A phenylalanine on one strand of the target, flanked by a glycine and aspartates and followed by a short alanine-bearing loop, is the most distinctive residue of this site. The target is a DUF4258 domain-containing protein from Phycisphaerae, possibly a single domain of it. The binder is an antibody Fv, with its heavy chain (HC) and light chain (LC) each numbered sequentially. All structures and effects described here come from a predictive model, not from measurement, and may not reflect real binding.

Target sequence: MNTNATRAHSTIRRCIEAERFRLSEHFAKRMDDRGLFWADVLAAIDAPTRFEPDGFDAASRARWIVEGPCADGAPIGIVCAIGRDDAGELTVFVTLYWER

Starting design: VH: EVQLVESGPALVKPTQTLTLTCSFSGFSLSTDGVGVSWIRQPPGKALEWLALINYYDGKDYITYSSSLKTRLTISKDTSKSQVVLTMTNMDPVDTATYYCARTDLGTPGSGNTFDLWGRGTLVTVSS VL: QPVLTQPPSASGTPGQRVTISCSGSSSNIDYLPVSWYQQVPGTAPKLLIYGNNKRASGVPDRFSGSKSATSASLAISGLQSEDEADYYCAAWYAEGELSAVFGGGTKLTVL

Predicted complex (target, then binder):
């Protein structure tokens, strides 16, 4: 990963550790539809096979794609956005998909 | 069918205000991650992005080129499927073809794109 | 504010491979997805490449994109006379507010 990707990855992990994150309604629905749990999301974030910038979302937050294995090893993709609010850095989990 | 069409005056005098309308069909500005940008191109010169209006979760987001933001206003009329750009204090250097373009801010893995363009409208600013 | 720098012109003969570079101010290009637009003279631009290396619908396989840490590149293999056009790279960035920037454009001539 390049320097910007490493910083983004660290920011996402810090946001998770600090409970400074939100799941969009769409993300929560995609988890439920696919039988995925939060542990699956964490597994992919902890050991990503790809970590790439994806521009900006409609609220001007930097968007990232994280691909990695879920808890049982099946590959998933996660789209998240890194923003800020009055309390500091915040990660929003936007959607997820099966990586293929 | 998805399309965008620009309309407005072909000739504007210096100091006047330009108003351009982008009429579009086949998509909605009430869809998350969908926007419309204005881009201009002086004759024989490079493309220059001017402004974006887009929609997310019940709220419109508007951004302007930093160098021109004091002169620009972008708005939309969702019921008419139109986006309007207003540019104040026109000058001969603002002579250009003005395009509106659909802007994709929502497709995962695409980054951000201008995925569909109008044909453009030439605006000449002359005394 | 980032600047995207392209060579002002490029040329090739039919059948050759041509590349067009797009260099950004240092750190911005390496983390910003780049898109490419083709503008045939007298027409509006059209999206050619998005997400650095993905072809838009209907774009022939002979168009490809790539990106390294400091630059993006558009490659056209099997050059054809209809490829004679202006080519622009673009990226979005945020320095306070979200903005888009285009490169200066490259005029491709097919000899």
């Amino acid at each position: 990963m390049n320097t910007n990707a490493t910083r983004a990855h660290s920011t996402i992990r810090r946001c998770i550790e600090a409970e400074r994150f939100r799941l969009s309604e769409h993300f929560a629905k995609r988890m439920d539809d696919r039988g995925l749990f939060w542990a699956d999301v964490l597994a992919a974030i902890d050991a990503p096979t790809r970590f790439e910038p994806d521009g900006f979302d409609a609220a001007s937050r930097a968007r990232w794609i994280v691909e990695g294995p879920c808890a049982d090893g099946a590959p998933i993709g996660i789209v998240c956005a890194i923003g800020r609010d009055d309390a500091g850095e915040l990660t929003v989990f936007v959607t997820l998909y099966w990586e293929r | 069918e998805v399309q965008l069409v620009e309309s407005g005056p072909a000739l504007v005098k210096p100091t006047q205000t330009l108003t351009l309308t982008c009429s579009f069909s086949g998509f909605s500005l009430s869809t998350d991650g969908v926007g419309v940008s204005w881009i201009r191109q002086p004759p024989g010169k490079a493309l220059e992005w001017l402004a974006l209006i887009n929609y997310y979760d019940g709220k419109d987001y508007i951004t302007y080129s930093s160098s021109l933001k004091t002169r620009l206003t972008i708005s939309k009329d969702t019921s008419k499927s139109q986006v309007v750009l207003t540019m104040t204090n026109m000058d001969p250097v603002d002579t250009a073809t003005y395009y509106c373009a659909r802007t994709d801010l929502g497709t995962p893995g695409s980054g951000n794109t201008f995925d569909l363009w109008g044909r453009g409208t030439l605006v000449t600013v002359s005394s | 504010q980032p600047v995207l720098t392209q060579p002002p012109s490029a040329s090739g003969t039919p059948g050759q491979r041509v590349t067009i570079s797009c260099s950004g101010s240092s750190s911005n290009i390496d983390y910003l997805p780049v898109s490419w637009y083709q503008q045939v003279p007298g027409t509006a631009p059209k999206l050619l490449i998005y997400g650095n290396n993905k072809r838009a619908s209907g774009v022939p396989d002979r168009f490809s994109g790539s990106k390294s840490a400091t630059s993006a590149s558009l490659a056209i293999s099997g050059l054809q006379s209809e490829d004679e056009a202006d080519y622009y790279c673009a990226a979005w960035y945020a320095e306070g507010e979200l903005s888009a920037v285009f490169g200066g454009g490259t005029k491709l001539t097919v000899l």

The phenylalanine is target Phe56, initially contacted by LC CDR-L3. HC CDR-H3 hydrogen-bonds to target Asp54, Phe56 and Arg63, HC CDR-H2 covers target Ala58 and Ala59, and LC CDR-L1 reaches target Asn4 and Pro53 to Gly55. Each candidate is built from and compared with the incumbent, the best design so far.

The first candidate combines HC P108S and HC G111A in CDR-H3. HC Pro108 packs against target Val79, and the HC Gly111 backbone hydrogen-bonds to target Asp54 and Arg63. Relative to the incumbent, predicted binding deteriorates sharply. No reliable pose emerges. The loop may depend on proline's rigidity or glycine's conformational freedom, but the two effects cannot be separated.

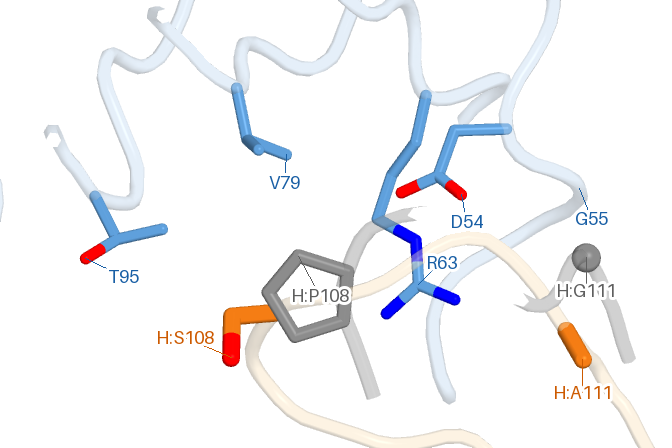
HC P108S and G111A near target Asp54, Arg63 and Val79, with old side chains in gray, new ones in orange and target residues in blue. Throughout, dashed lines are the polar contacts of just the one model drawn; the text counts only contacts that most of the models share.

LC P33L replaces a CDR-L1 proline that lies against target Pro53, Asp54 and Gly55. With this edit in place, modelled binding is weaker. Leucine touches only Asp54, and the HC Ser110 backbone loses its hydrogen bond to that residue. A branched hydrocarbon may fit poorly against this flat, polar stretch.

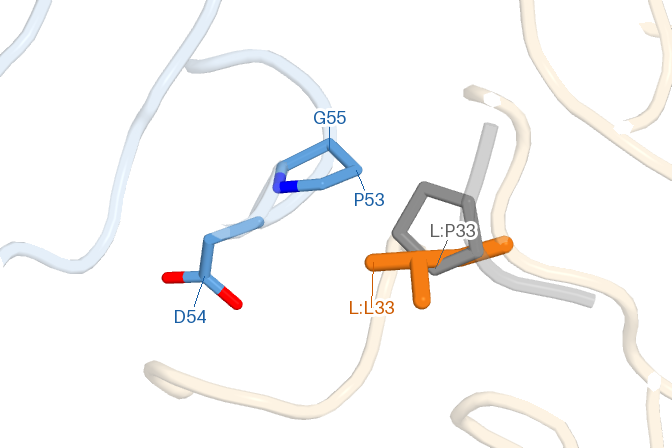
LC P33L with target Pro53, Asp54 and Gly55.

HC Y56L edits a CDR-H2 tyrosine resting on target Ala58. The interaction is expected to strengthen, and this candidate becomes the incumbent. Leucine contacts both Asp57 and Ala58 of the target, and LC Leu98 gains a backbone hydrogen bond to target Ser60, although HC Leu105 leaves Ala58 and HC Gly111 loses its bond to target Arg63. A smaller nonpolar side chain plausibly settles closer to the loop.

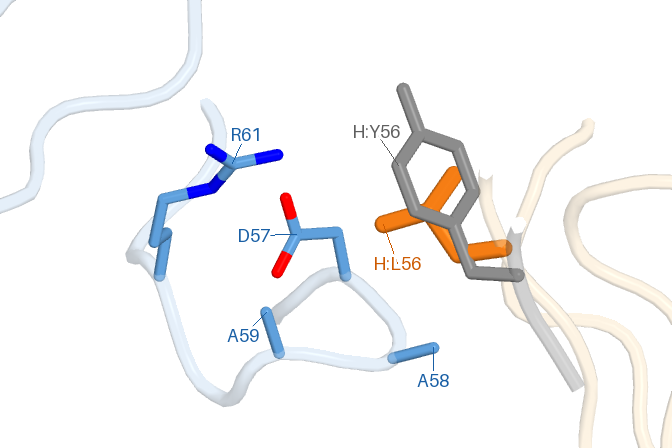
HC Y56L with target Asp57, Ala58, Ala59 and Arg61.

HC Y61R changes the CDR-H2 tyrosine covering target Ala58 and Ala59. The model marks this as probably a worse binder. Arginine still reaches both alanines, and gains elsewhere include a salt bridge from HC Asp57 to target Arg61, so the contacts do not explain the decline. A flexible, charged side chain may be a poorer cover for methyl groups than a ring.

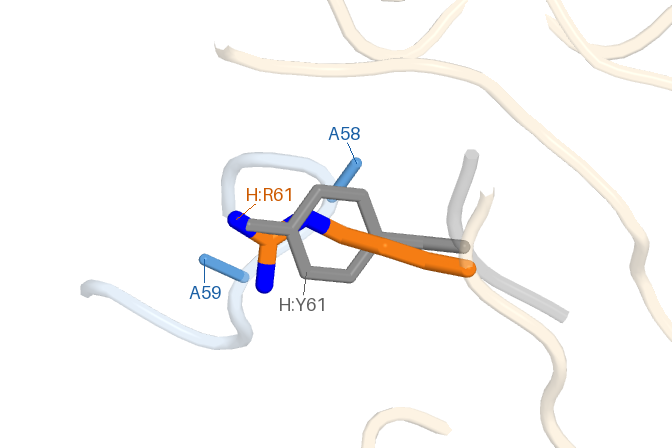
HC Y61R with target Ala58 and Ala59.

HC Y61F removes only the hydroxyl from the same tyrosine over the two alanines. Against the incumbent, predicted binding is essentially unchanged. Phenylalanine keeps the same packing, suggesting that the ring is the useful part. The incumbent retains tyrosine.

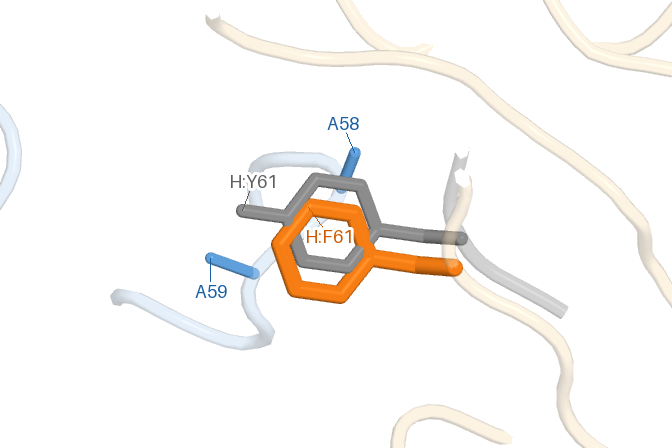
HC Y61F with target Ala58 and Ala59.

LC P33Q revisits the proline, which now contacts target Asp54 and Gly55. With glutamine in place, computed binding is about the same, and the edit is not kept. Glutamine packs against target Pro53 and Asp54 and hydrogen-bonds to the Pro53 backbone. That bond, which leucine cannot form, may offset the loss of proline.

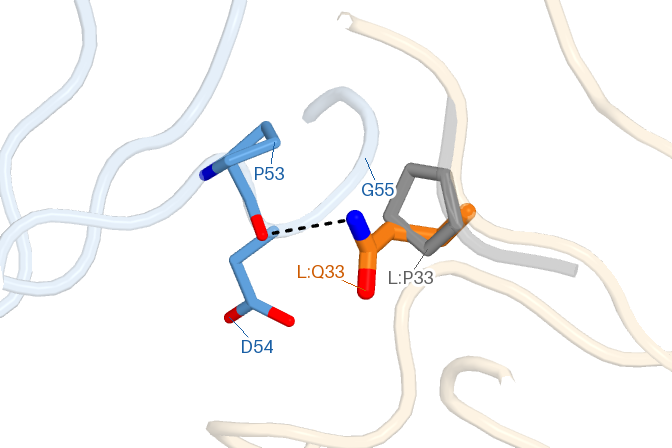
LC P33Q with target Pro53, Asp54 and Gly55.

HC G106Y adds a large side chain to a CDR-H3 glycine that only grazes target Arg63. Binding is expected to hold level, so glycine stays. Tyrosine hydrogen-bonds to target His26, makes a backbone bond to Arg63 and packs against target Val94 and Thr95. There is evidently room for the ring, but its added contacts bring no net predicted gain.

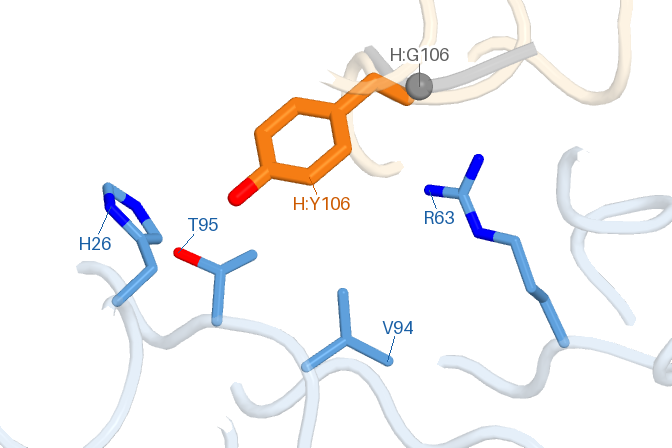
HC G106Y with target His26, Arg63, Val94 and Thr95.

The next candidate pairs HC N54T with LC L98M. HC Asn54 touches target Ala58, while LC Leu98 in CDR-L3 packs against target Phe56 and Ser60 and bonds to Ser60 through its backbone. The model rates it a probably better binder, and both edits are carried forward. Threonine stays on Ala58, methionine keeps leucine's contacts while extending to Ala58, and LC Trp92 now packs against Phe56. More nonpolar cover is a plausible cause, though neither edit can be credited alone.

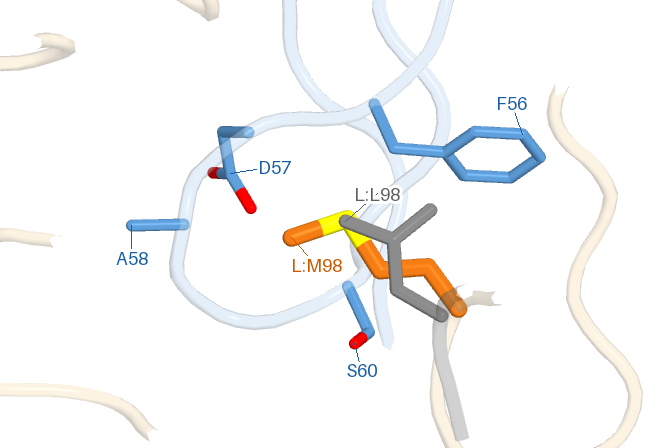
LC L98M with target Phe56, Asp57, Ala58 and Ser60.

HC L56N substitutes the leucine lying on target Asp57 and Ala58. Compared with the incumbent, predicted binding declines. Asparagine, similar in size but polar, scarcely reaches Ala58. Together with the earlier tyrosine result, this suggests a preference for a medium-sized nonpolar side chain.

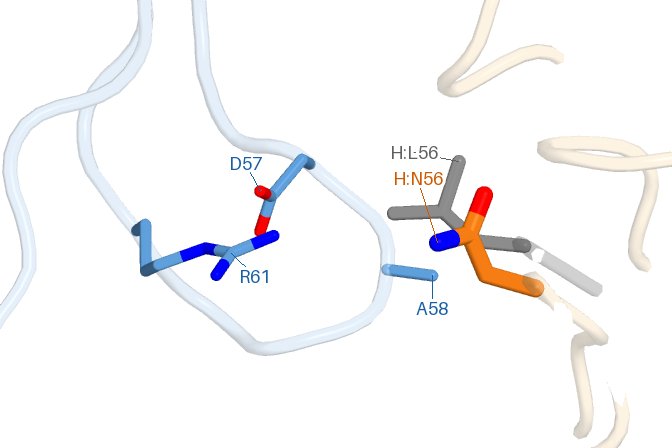
HC L56N with target Asp57, Ala58 and Arg61.

LC Y93H edits a CDR-L3 tyrosine in marginal contact with target Phe56. With histidine present, modelled binding roughly matches the incumbent's, and the edit is set aside. Histidine is equally peripheral. HC Leu105 gains contact with target Asp57 while HC Pro108 leaves target Tyr97, changes that may balance.

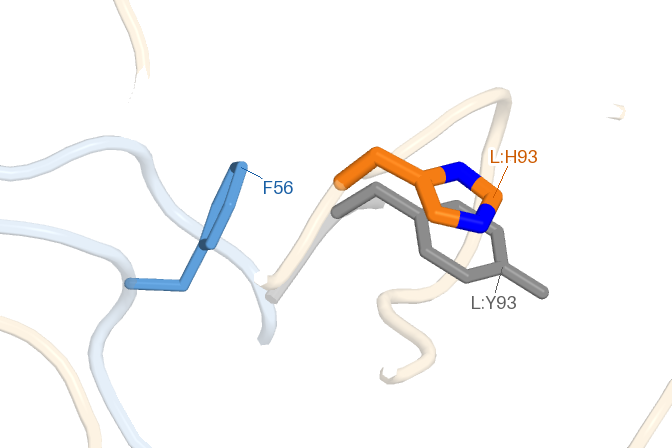
LC Y93H with target Phe56.

HC S110R changes the CDR-H3 serine whose backbone hydrogen-bonds to target Asp54. The interaction is predicted to persist at about the same strength, so serine stays. Arginine preserves the backbone bond but forms no salt bridge with Asp54, which may be why the complementary charge adds nothing.

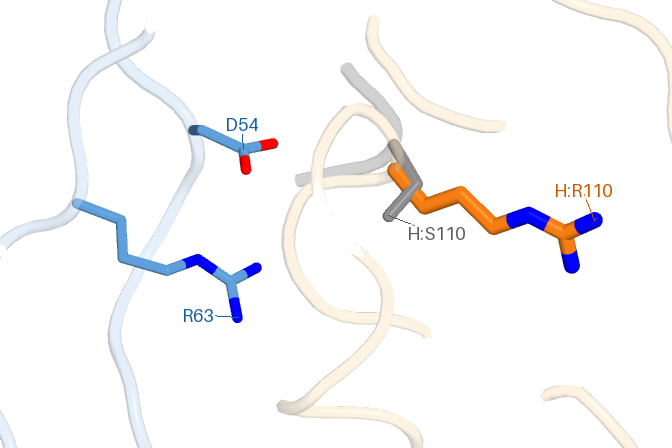
HC S110R with target Asp54 and Arg63.

HC S110D places the opposite charge on that same Asp54-bonded serine. The model scores this as probably a better binder, and it becomes the incumbent. The backbone bond remains, and the changes lie elsewhere. LC Ser27 gains a backbone bond to target Asn4, LC Tyr31 packs against target Pro53, and LC Lys54 no longer sits near the like-charged target Arg50. HC Leu105 replaces HC Leu56 on target Asp57. Aspartate may shift how the Fv sits, since no new contact of its own explains the gain.

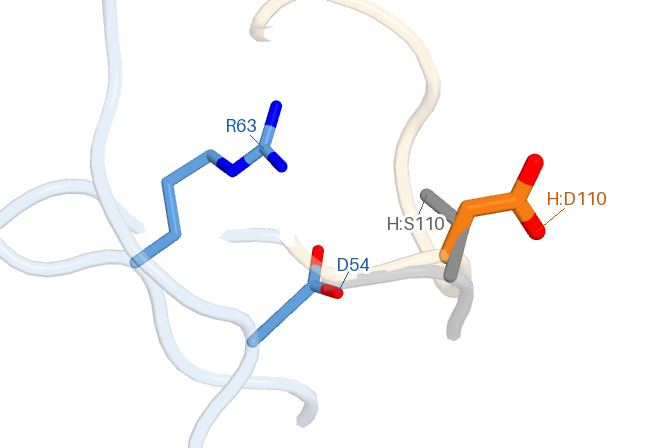
HC S110D with target Asp54 and Arg63.

LC N53S alters a CDR-L2 asparagine with no consistent target contact. Relative to the incumbent, predicted binding stays level, and the edit is not adopted. Serine also remains clear of the target, as fits a position outside the interface, although HC Asn112 loses its packing against target Phe56.

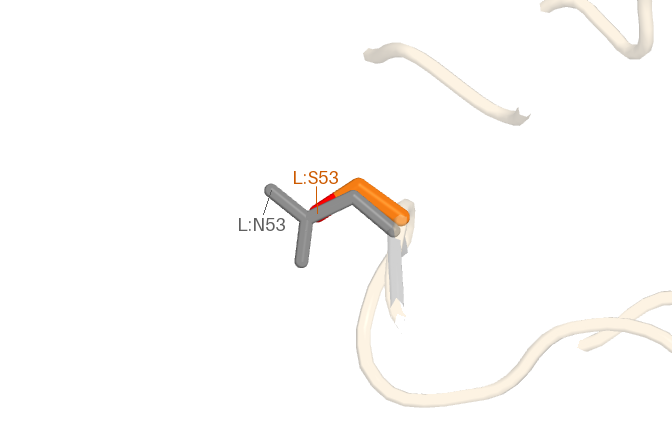
LC N53S, with no target residue close enough to be drawn.

LC W92F and LC Y93H are applied together in CDR-L3, where tryptophan packs against target Phe56 and tyrosine only brushes it. With both in place, computed binding is weaker. Neither new ring does more than graze Phe56. LC Ser27 loses its bond to target Asn4, and LC Tyr31 leaves target Pro53 and Trp64. Smaller rings may support the LC loops less well, but the pair does not reveal which edit is responsible.

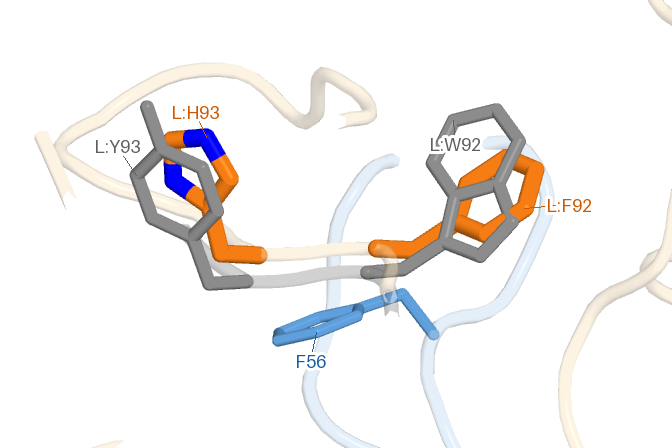
LC W92F and Y93H with target Phe56.

LC Y93H then returns alone, replacing the tyrosine at the edge of target Phe56 in an incumbent that now carries HC Asp110. Binding is expected to weaken greatly. Histidine has no steady target contact, LC Met98 loses its backbone bond to target Ser60, and HC Leu105 leaves target Asp57. Because the same edit was neutral earlier, any role of tyrosine in shaping CDR-L3 appears to depend on background. The contacts do not explain why the drop exceeds that of the preceding pair.

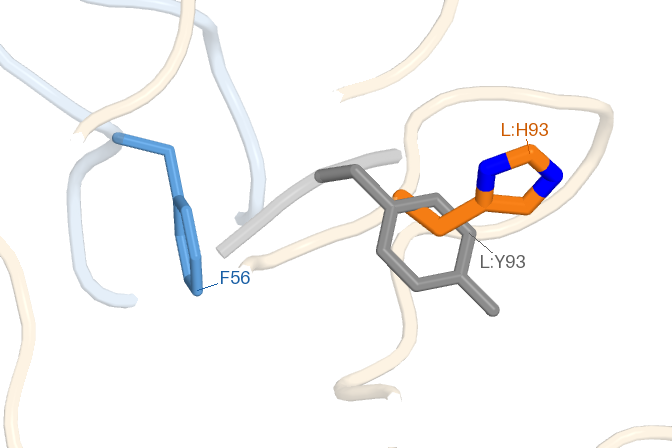
LC Y93H with target Phe56.

LC L32I swaps the CDR-L1 leucine packed against target Phe56 for its isomer. The model marks it as probably a worse binder. Isoleucine leaves Phe56 and only skims target Pro53. LC Asp30 gains a hydrogen bond to target Asn2, but LC Ser27 loses target Asn4 and LC Tyr31 loses Pro53 and Trp64. Branching nearer the backbone may distort the loop.

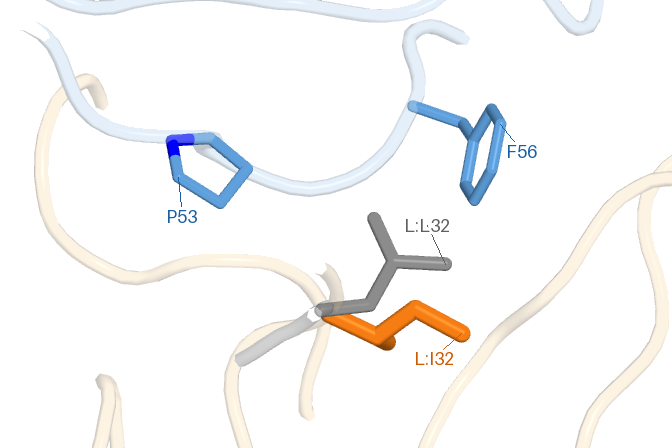
LC L32I with target Pro53 and Phe56.

HC D110R is combined with LC Y93H, replacing the aspartate backbone-bonded to target Asp54 and the tyrosine bordering target Phe56. Against the incumbent, predicted binding falls steeply. Arginine keeps the backbone bond, but histidine makes no lasting contact, LC Ser27 loses target Asn4, and LC Met98 loses target Ala58 and its bond to Ser60. Y93H alone causes a similarly large predicted drop, so the cost of reversing the charge cannot be read from this candidate.

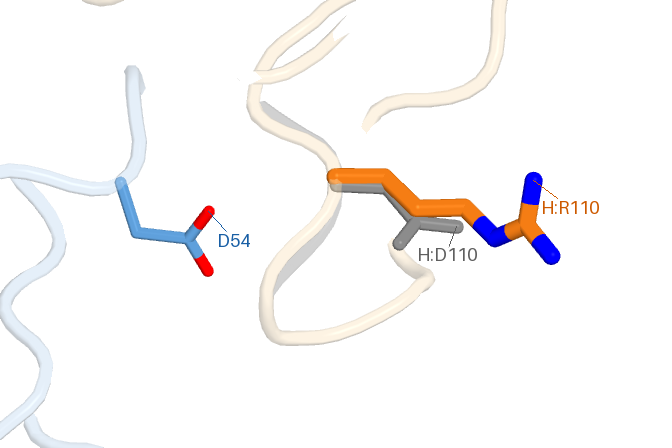
HC D110R with target Asp54.

HC L56F and LC P33W introduce aromatic rings where leucine rests on target Ala58 and proline on target Pro53 and Asp54. With these edits, modelled binding is far weaker. The model cannot place the Fv with confidence. Crowding at either position is plausible, and neither edit is tested alone.

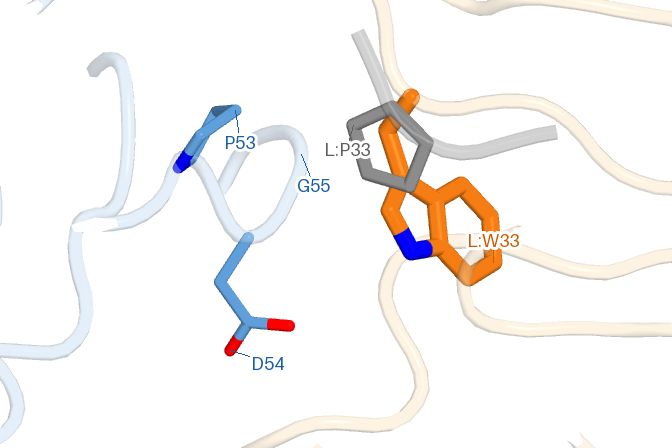
LC P33W with target Pro53, Asp54 and Gly55.

The best design overall carries HC N54T, HC Y56L, HC S110D and LC L98M. Its predicted binding is far better than that of the starting design, and its interface is modelled with confidence.

Final design: VH: EVQLVESGPALVKPTQTLTLTCSFSGFSLSTDGVGVSWIRQPPGKALEWLALITYLDGKDYITYSSSLKTRLTISKDTSKSQVVLTMTNMDPVDTATYYCARTDLGTPGDGNTFDLWGRGTLVTVSS VL: QPVLTQPPSASGTPGQRVTISCSGSSSNIDYLPVSWYQQVPGTAPKLLIYGNNKRASGVPDRFSGSKSATSASLAISGLQSEDEADYYCAAWYAEGEMSAVFGGGTKLTVL

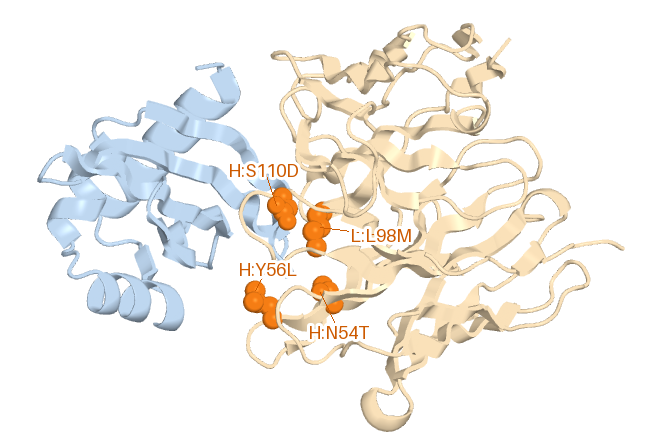
The final complex, with the target in pale blue, the binder in pale orange and side chains that differ from the start as orange spheres.

For this target, the predictions favor nonpolar packing around target Phe56 and Ala58, anchored by backbone hydrogen bonds. Phe56 is surrounded by LC Leu32, Trp92, Ala94 and Met98 and by HC Asn112. The alanine loop suits a medium-sized aliphatic residue at HC 56 and an aromatic ring at HC 61, with HC Thr54 and LC Met98 favored as a pair. Target Asp54 and Arg63 are held by the CDR-H3 backbone at HC 105 and 109 to 111, with aspartate preferred at HC 110 and Pro108 and Gly111 best left in place. LC 33 accepts proline or glutamine.

The predictions disfavor asparagine at HC 56, arginine at HC 61, leucine at LC 33, isoleucine at LC 32, and large rings introduced together at HC 56 and LC 33. LC Tyr93 is best retained despite its slight contact, at least alongside HC Asp110. Extra contacts from HC 106 and a positive charge at HC 110 offer no predicted benefit.